Reading a nanobody interface against a DUF4031 domain protein, edit by edit

The target is a DUF4031 domain-containing protein from Gammaproteobacteria; the stretch used here may be one domain of it. The binder is a nanobody, a single antibody domain that meets its target mainly through three loops, CDR1 to CDR3. Every structure and ranking below is computed, not measured, so whether any of these designs really binds is unknown.

Target sequence: MPVYVDNEEIPYRRMKICHMLADTEEELNAMADKIGVARRWHQFPGTVKSHYDICLTKRAHAVRLGAKEIDRHELVALIKSRREAIIQAANAADQCEVGTYPLEEL
Starting nanobody: QVQLVESGGGSVQAGGSLRLSCAASGSISSIYAMAWFRQAPGKGREGVAVIDSDNDAYDAVKGRFTISQDNAKNTLYLQMNSLKPEDTAMYYCAASTDYRFLLLSLYDSFYNYWGQGTQVTVSS

Residues are numbered sequentially along each chain. In the starting model, CDR2 lies over a basic patch of the target. Binder D52 and D54 form salt bridges with target K49, D56 reaches both K49 and R83, and V50 and Y58 rest against target F44. CDR3 covers a greasier area: binder F101 meets I10, L102 lies on R72 and L75, L103 sits among H19, L21, K49, H51 and L75, and Y107 hydrogen-bonds to Q43. Each round edits the best design so far, and an edited design is carried forward only if it ranks higher.

1. What happens when two of the CDR2 acids change together, D52R and D56E? In the starting design, D52 pairs with target K49, while D56 pairs with K49 and R83. The double edit ranks lower, so the start is kept. Its model is too uncertain to show new contacts. A likely reason is charge: R52 would bring a positive group towards a positive lysine. D56E keeps its charge, but its own effect can't be separated.

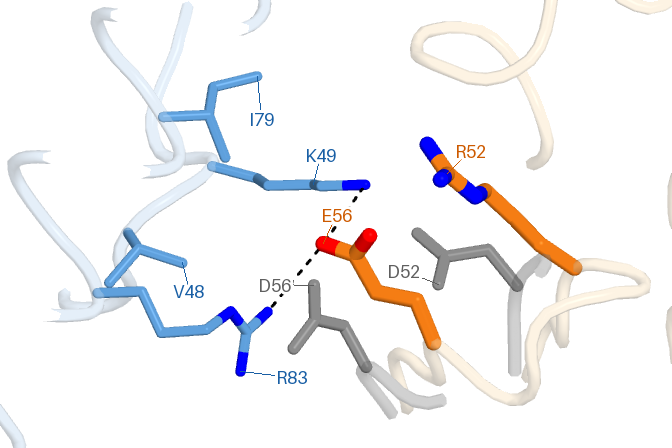
Close-up of D52R and D56E near target V48, K49, I79 and R83, with the old side chains gray, the new ones orange and the target's residues blue. Dashes in these pictures mark polar contacts in a single prediction; only those that persist from model to model count as bonds in the text.

2. Does position 56 need its charge, or would a polar side chain of similar size to glutamate do? This round tries D56Q with S105Y in CDR3. D56 holds K49 and R83 by salt bridges; S105 only grazes target Q43 and F44. The pair ranks lower, and the start stays in place. No reliable contacts can be read for either new residue. Glutamine is neutral and can't form those salt bridges, which may explain the drop, though the bulky Y105 may share the blame.

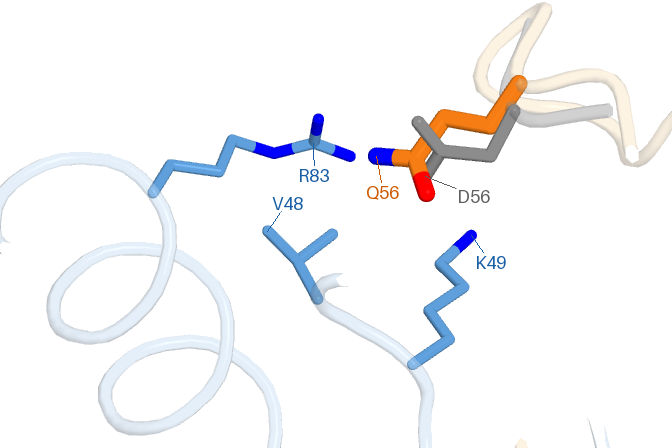
Close-up of D56Q, laid onto the earlier design's pose, near target V48, K49 and R83.

3. Y99, early in CDR3, has only a light touch on target R72. Could a long, charged side chain do more there, as in Y99R? This single edit ranks lower, and the start is still the best design so far. The model doesn't settle on a trustworthy position for R99. The plain inference is repulsion, since the edit places one arginine near another.

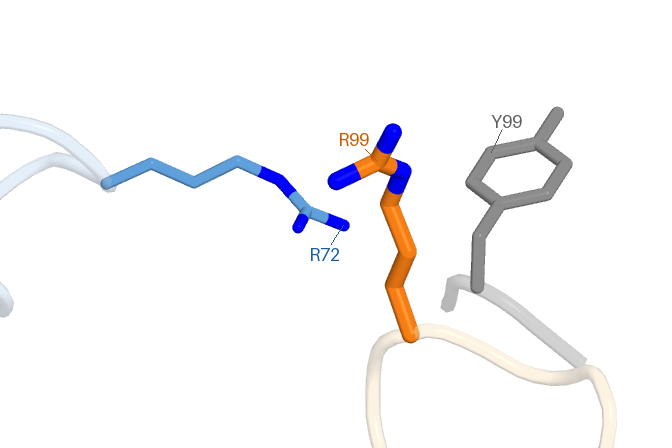
Close-up of Y99R, laid onto the earlier design's pose, near target R72.

4. How much do the aromatic rings at 58 and 110 matter? The edits are Y58L in CDR2, where tyrosine rests on target F44, and F110Y late in CDR3, where phenylalanine has no steady partner on the target. Together they rank lower, so neither is kept. The interface isn't predicted clearly enough to list new contacts, and the old ones don't show which edit is responsible.

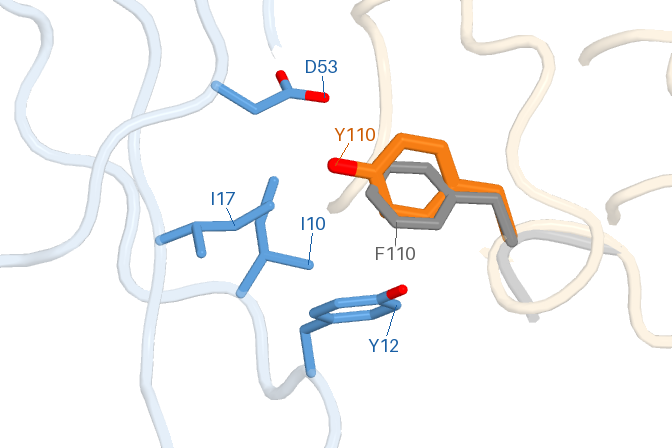
Close-up of F110Y, laid onto the earlier design's pose, near target I10, Y12, I17 and D53.

5. Would a larger aromatic fill more space at 101? F101W is tried with S109L, both in CDR3. F101 lies against target I10, and S109 has no lasting contact. The pair ranks lower, leaving the start in front. Again the model is too unsure for its contacts to be trusted. Tryptophan's extra bulk may fit poorly beside I10, but the added leucine could equally be at fault.

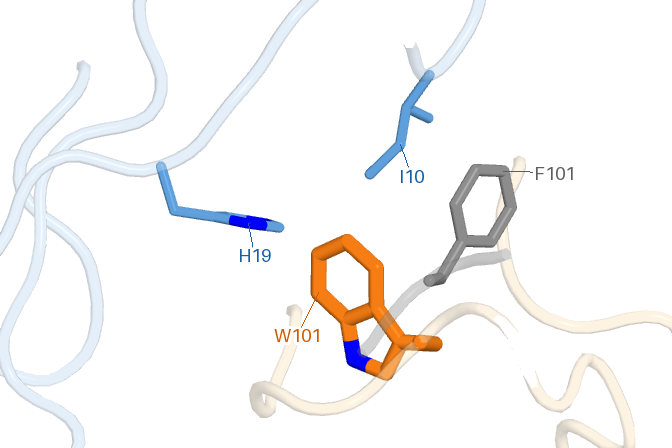
Close-up of F101W near target I10 and H19.

6. What if CDR3 gets smaller at one point and acidic at another? The edits are S105G, at a residue that skims target Q43 and F44, and S109E, at one with no steady contact. This design ranks higher and becomes the best design so far. G105 keeps the same light touch, while E109 lies against target Y12 and forms a salt bridge with R13. In CDR2, D56 now also meets F44, and Y58 both hydrogen-bonds to Q43 and rests on it. The new pairing of opposite charges is a reasonable explanation, although the two edits aren't tested apart.

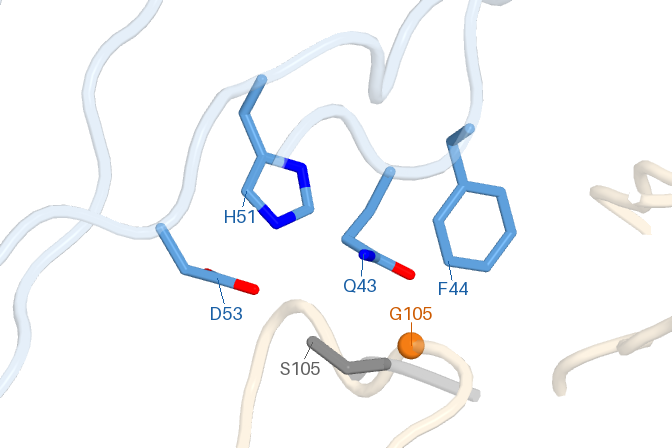
Close-up of S105G near target Q43, F44, H51 and D53.

7. How much is the leucine at 102 worth? L102G strips its side chain away; before the edit, L102 covers target R72 and L75. The result ranks level with the best design so far, which therefore stays. G102 has only a faint contact with R72, and the one with L75 is gone. Since this edit stands alone, the inference is that the leucine's nonpolar contact adds little to the predicted ranking in this design.

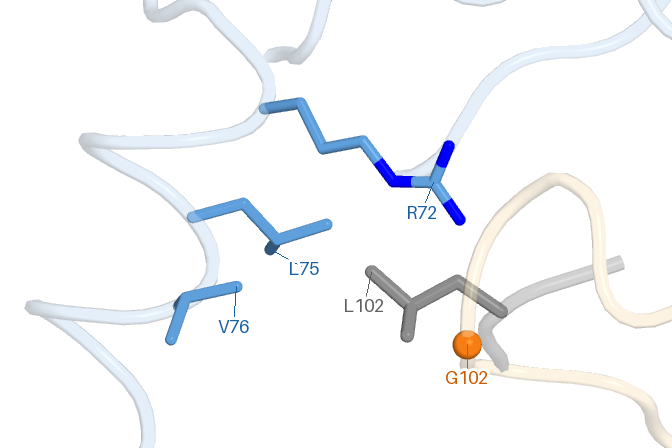
Close-up of L102G near target R72, L75 and V76.

8. Can tyrosine at 58 give way to another ring that also forms hydrogen bonds? Y58H is paired with R100K in CDR3. Y58 hydrogen-bonds to target Q43 and rests on Q43, F44 and P45; R100 lightly touches E8 and R72. The pair ranks about even, so it isn't carried forward. H58 keeps every listed contact of Y58, and the backbone of K100 now hydrogen-bonds to R72. Histidine, also polar and aromatic, probably does much the same job.

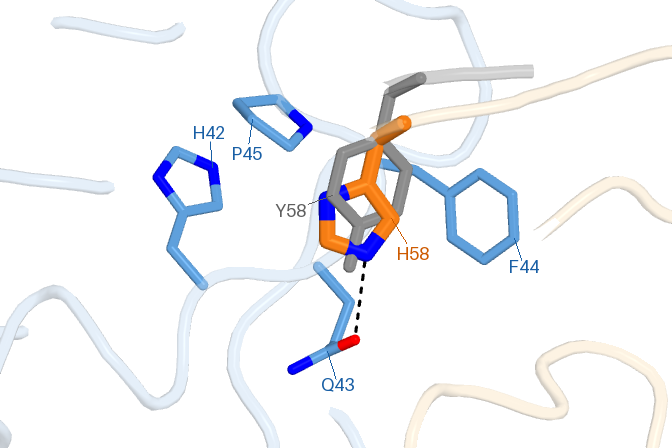
Close-up of Y58H near target H42, Q43, F44 and P45.

9. If the charge stays but the side chain grows, does position 54 still work? D54E comes with L106I in CDR3. D54 contacts target K49 and forms a salt bridge with it, while the backbone of L106 hydrogen-bonds to Q43. The design ranks lower, and the design from round 6 remains the best. No dependable new contacts emerge. Both edits are chemically mild, so the contacts don't explain the drop or say which edit causes it.

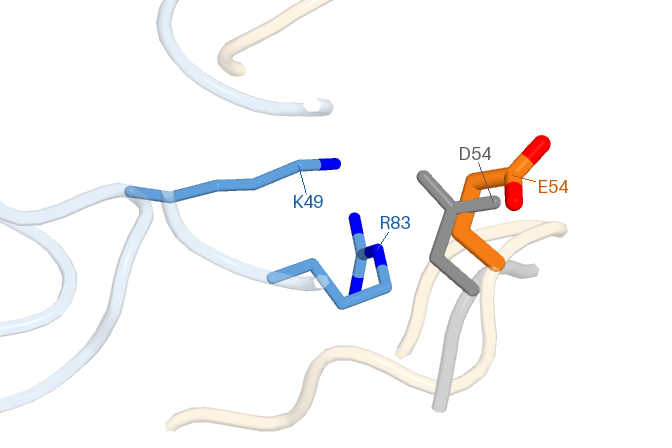
Close-up of D54E near target K49 and R83.

10. Are the two anchors in the middle of CDR3 open to other greasy side chains? The edits are L103I and Y107L. L103 sits among target H19, K49, H51 and L75, with a backbone hydrogen bond to H51. Y107 lies on Y12, W41, Q43 and D53 and hydrogen-bonds to Q43 and D53. The pair ranks level, so the best design so far is unchanged. I103 touches H19, F44, H51, L75 and I79; L107 keeps Y12 and W41 but loses both hydrogen bonds. Binder Y58 also lets go of Q43, while L102 gains V76. Nonpolar contacts gained may offset polar ones lost.

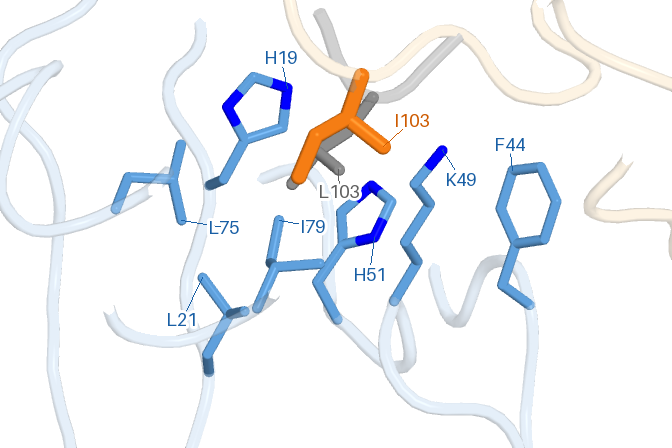
Close-up of L103I near target H19, L21, F44, K49, H51, L75 and I79.

11. What does Y58 contribute if its ring is removed altogether? Y58S leaves a small polar side chain where tyrosine hydrogen-bonds to target Q43 and covers Q43, F44 and P45. The ranking barely moves, and the tyrosine stays. S58 touches only F44, and the backbone hydrogen bond from L106 to Q43 also disappears. As a single edit, this suggests that the large ring at 58 isn't essential to the predicted ranking.

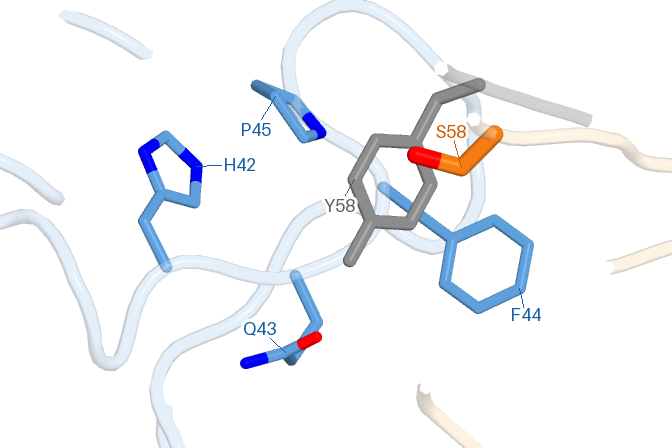
Close-up of Y58S near target H42, Q43, F44 and P45.

12. Would a mid-sized polar side chain suit the same spot? Y58N replaces the tyrosine, with its contacts to target Q43, F44 and P45, by asparagine. This too ranks about the same, so it isn't adopted. N58 still hydrogen-bonds to Q43 and rests on Q43 and F44, and its side chain adds a hydrogen bond to the backbone of F44. It loses P45. One polar contact gained for some packing lost fits an even result.

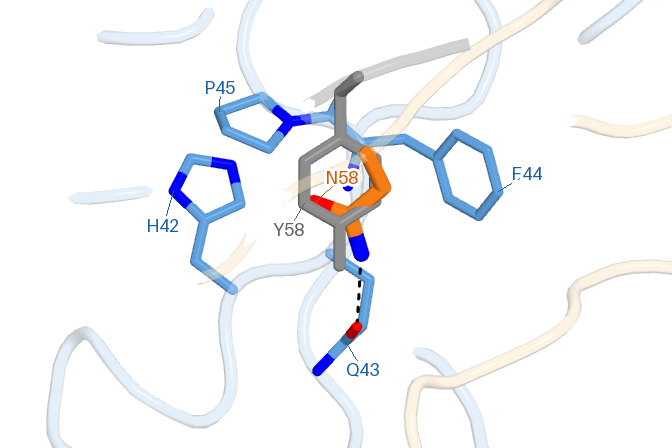
Close-up of Y58N near target H42, Q43, F44 and P45.

13. Can F101 take on a hydroxyl? F101Y is tried with Y32N in CDR1. F101 lies against target I10, while Y32 makes no steady contact. The design ranks higher and is carried forward. Y101 now meets both I10 and P11; N32 still touches nothing on the target. Keeping the aromatic ring while gaining a neighbour is a plausible reason, but a share for Y32N can't be ruled out.

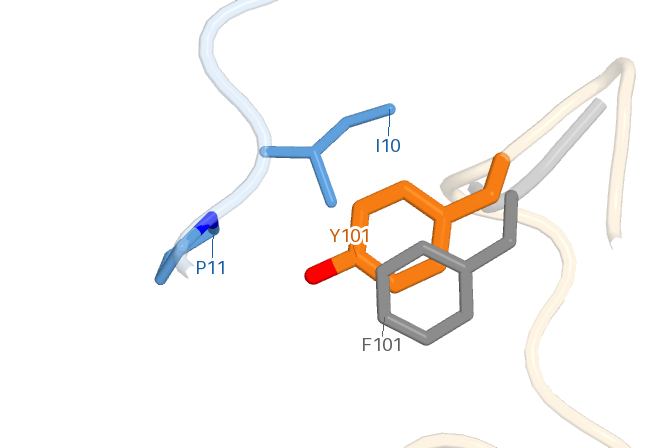
Close-up of F101Y near target I10 and P11.

14. What does a ring do at 103, next to a proline? The edits are L103F and L104P. L103 rests among target H19, K49 and H51, and L104 merely brushes F44. This design ranks far higher and becomes the best design so far. F103 reaches H19, K49, H51, L75 and I79, and its backbone hydrogen-bonds to Q43; P104 has no steady contact. Other contacts vanish: Y101 with P11, and the hydrogen bonds from L106 and Y107 to Q43. The larger aromatic side chain probably covers more nonpolar surface, though proline may help by shaping the loop.

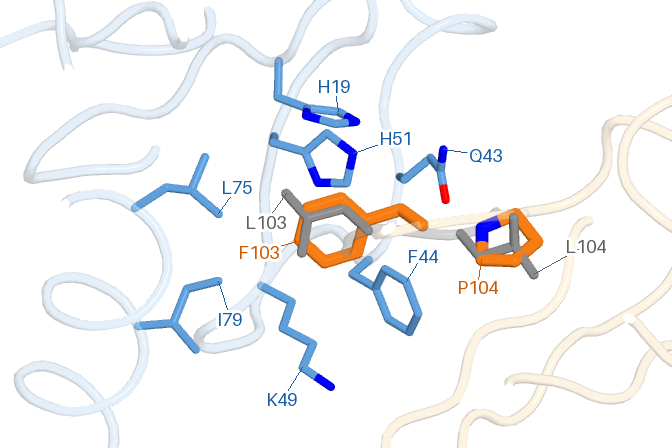
Close-up of L103F and L104P near target H19, Q43, F44, K49, H51, L75 and I79.

15. What if position 103 is cut back while 58 is enlarged? F103A removes the ring just described, and Y58W replaces a tyrosine that hydrogen-bonds to target Q43 and lies on Q43, F44 and P45. The pair ranks lower, so the phenylalanine and tyrosine remain. W58 keeps the packing but not the hydrogen bond. A103 merely grazes F44, and nearby CDR3 contacts shift, with Y101 moving from I10 to L75 and V76. Losing the bulk at 103 is the likelier cause, though the edits come together.

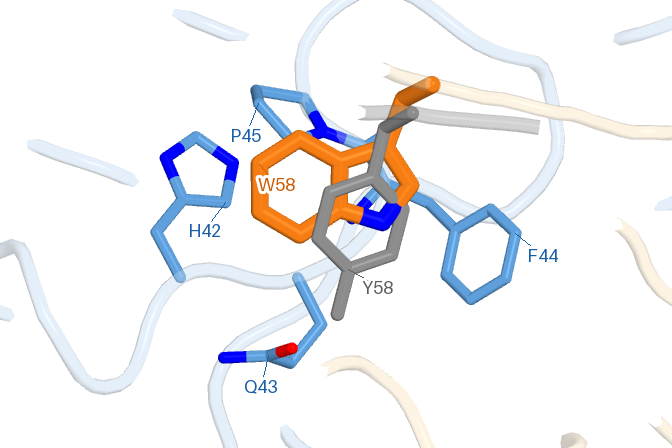
Close-up of Y58W near target H42, Q43, F44 and P45.

16. Does position 99 need its large ring? Y99T swaps in a small polar residue; in the best design so far, the backbone of Y99 hydrogen-bonds to target R72. The single edit ranks higher and is carried forward. T99 keeps that backbone hydrogen bond, while binder L102 loses its contact with L75. Nothing in these contacts accounts for the gain; they show only that the tyrosine side chain isn't needed for the bond.

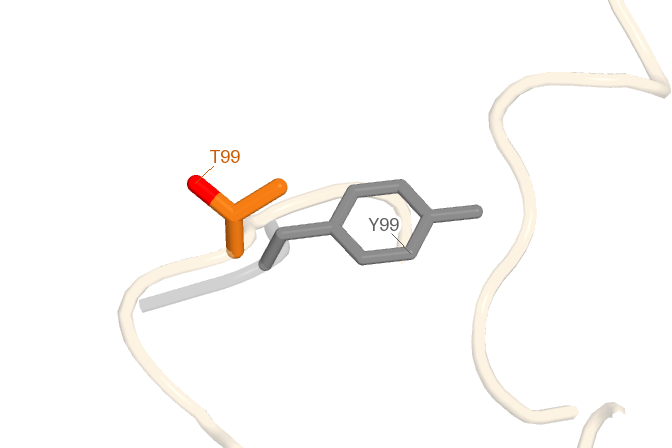
Close-up of Y99T, where no target residue is close enough to be drawn.

17. What do a hydroxyl at 107 and a ring at 110 contribute? The edits are Y107F and F110N. Y107 lies on target Y12, W41 and D53 and hydrogen-bonds to D53; F110 now rests against I10, Y12 and I17. The pair ranks far lower, and the design from round 16 stays. F107 keeps its neighbours and adds Q43 but loses the hydrogen bond, while N110 has no steady contact. The backbone bond from F103 to Q43 goes too. Polar asparagine is a poor match for that nonpolar patch, which may weigh most, but the edits aren't separated.

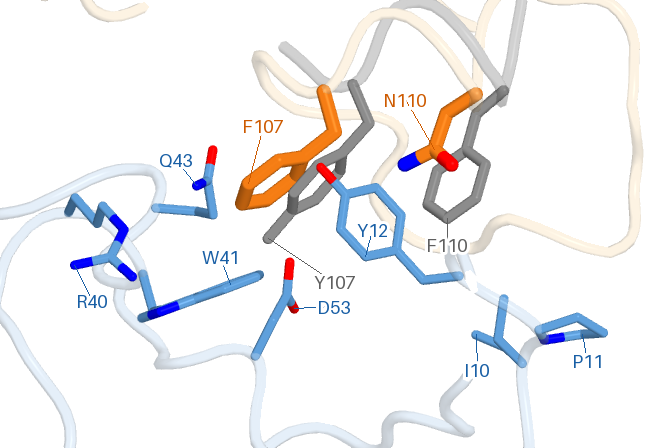
Close-up of Y107F and F110N near target I10, P11, Y12, R40, W41, Q43 and D53.

18. Can the acid at 109 be traded for a greasy side chain? E109I is tried with A57Y in CDR2. E109 touches target Y12 and forms a salt bridge with R13; A57 just skims F44. The design ranks far lower and isn't kept. I109 still meets Y12 but can't pair with R13, and Y57 manages only light contact with F44 and T47. The lost charge pairing is a sensible suspect, with the bulk of Y57 another.

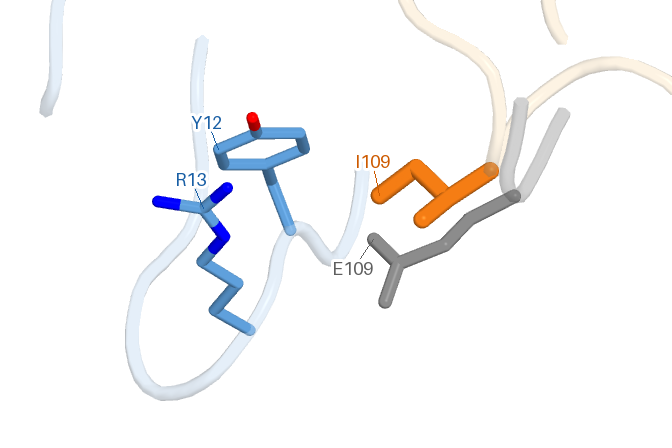
Close-up of E109I near target Y12 and R13.

The overall best is therefore the design from round 16. It differs from the start by Y32N, Y99T, F101Y, L103F, L104P, S105G and S109E, and it ranks far higher in a confidently predicted interface.

Final nanobody: QVQLVESGGGSVQAGGSLRLSCAASGSISSINAMAWFRQAPGKGREGVAVIDSDNDAYDAVKGRFTISQDNAKNTLYLQMNSLKPEDTAMYYCAASTDTRYLFPGLYDEFYNYWGQGTQVTVSS

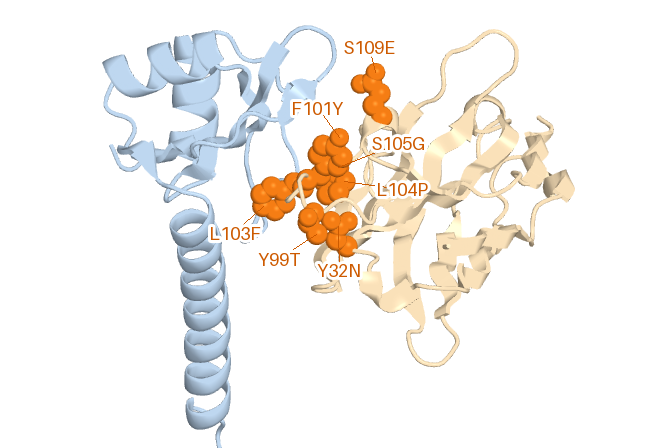
The whole final complex, with the target pale blue, the binder pale orange, and the side chains that differ from the start as orange spheres.

What does this target want from a binder? The predictions favor acids in CDR2 facing the target's basic K49 and R83. Aspartate is kept at 52, 54 and 56, and every design that alters one of them ranks lower, though always with a second edit present. In CDR3, they favor a large aromatic at 103, set among H19, K49, H51, L75 and I79, and an acid at 109 to pair with R13. An aromatic at 110 suits the patch of I10, Y12 and I17, and tyrosine at 101 suits I10. Tyrosine at 107 is kept for Y12, W41 and D53, but leucine ranked level there in an earlier design, so the need for it is less certain.

Other positions look more forgiving. Histidine, serine and asparagine at 58 all rank about level with tyrosine, and so does glycine at 102 in place of leucine. At 99, small threonine is favored over tyrosine, for reasons the contacts don't reveal.

The predictions advise against positive charge facing K49 or R72, and they give reason for caution about shrinking 103, putting a polar residue at 110 or removing the acid at 109. Only the edits at 99 and 102, and serine and asparagine at 58, were tested alone; the other lessons remain inferences from paired edits.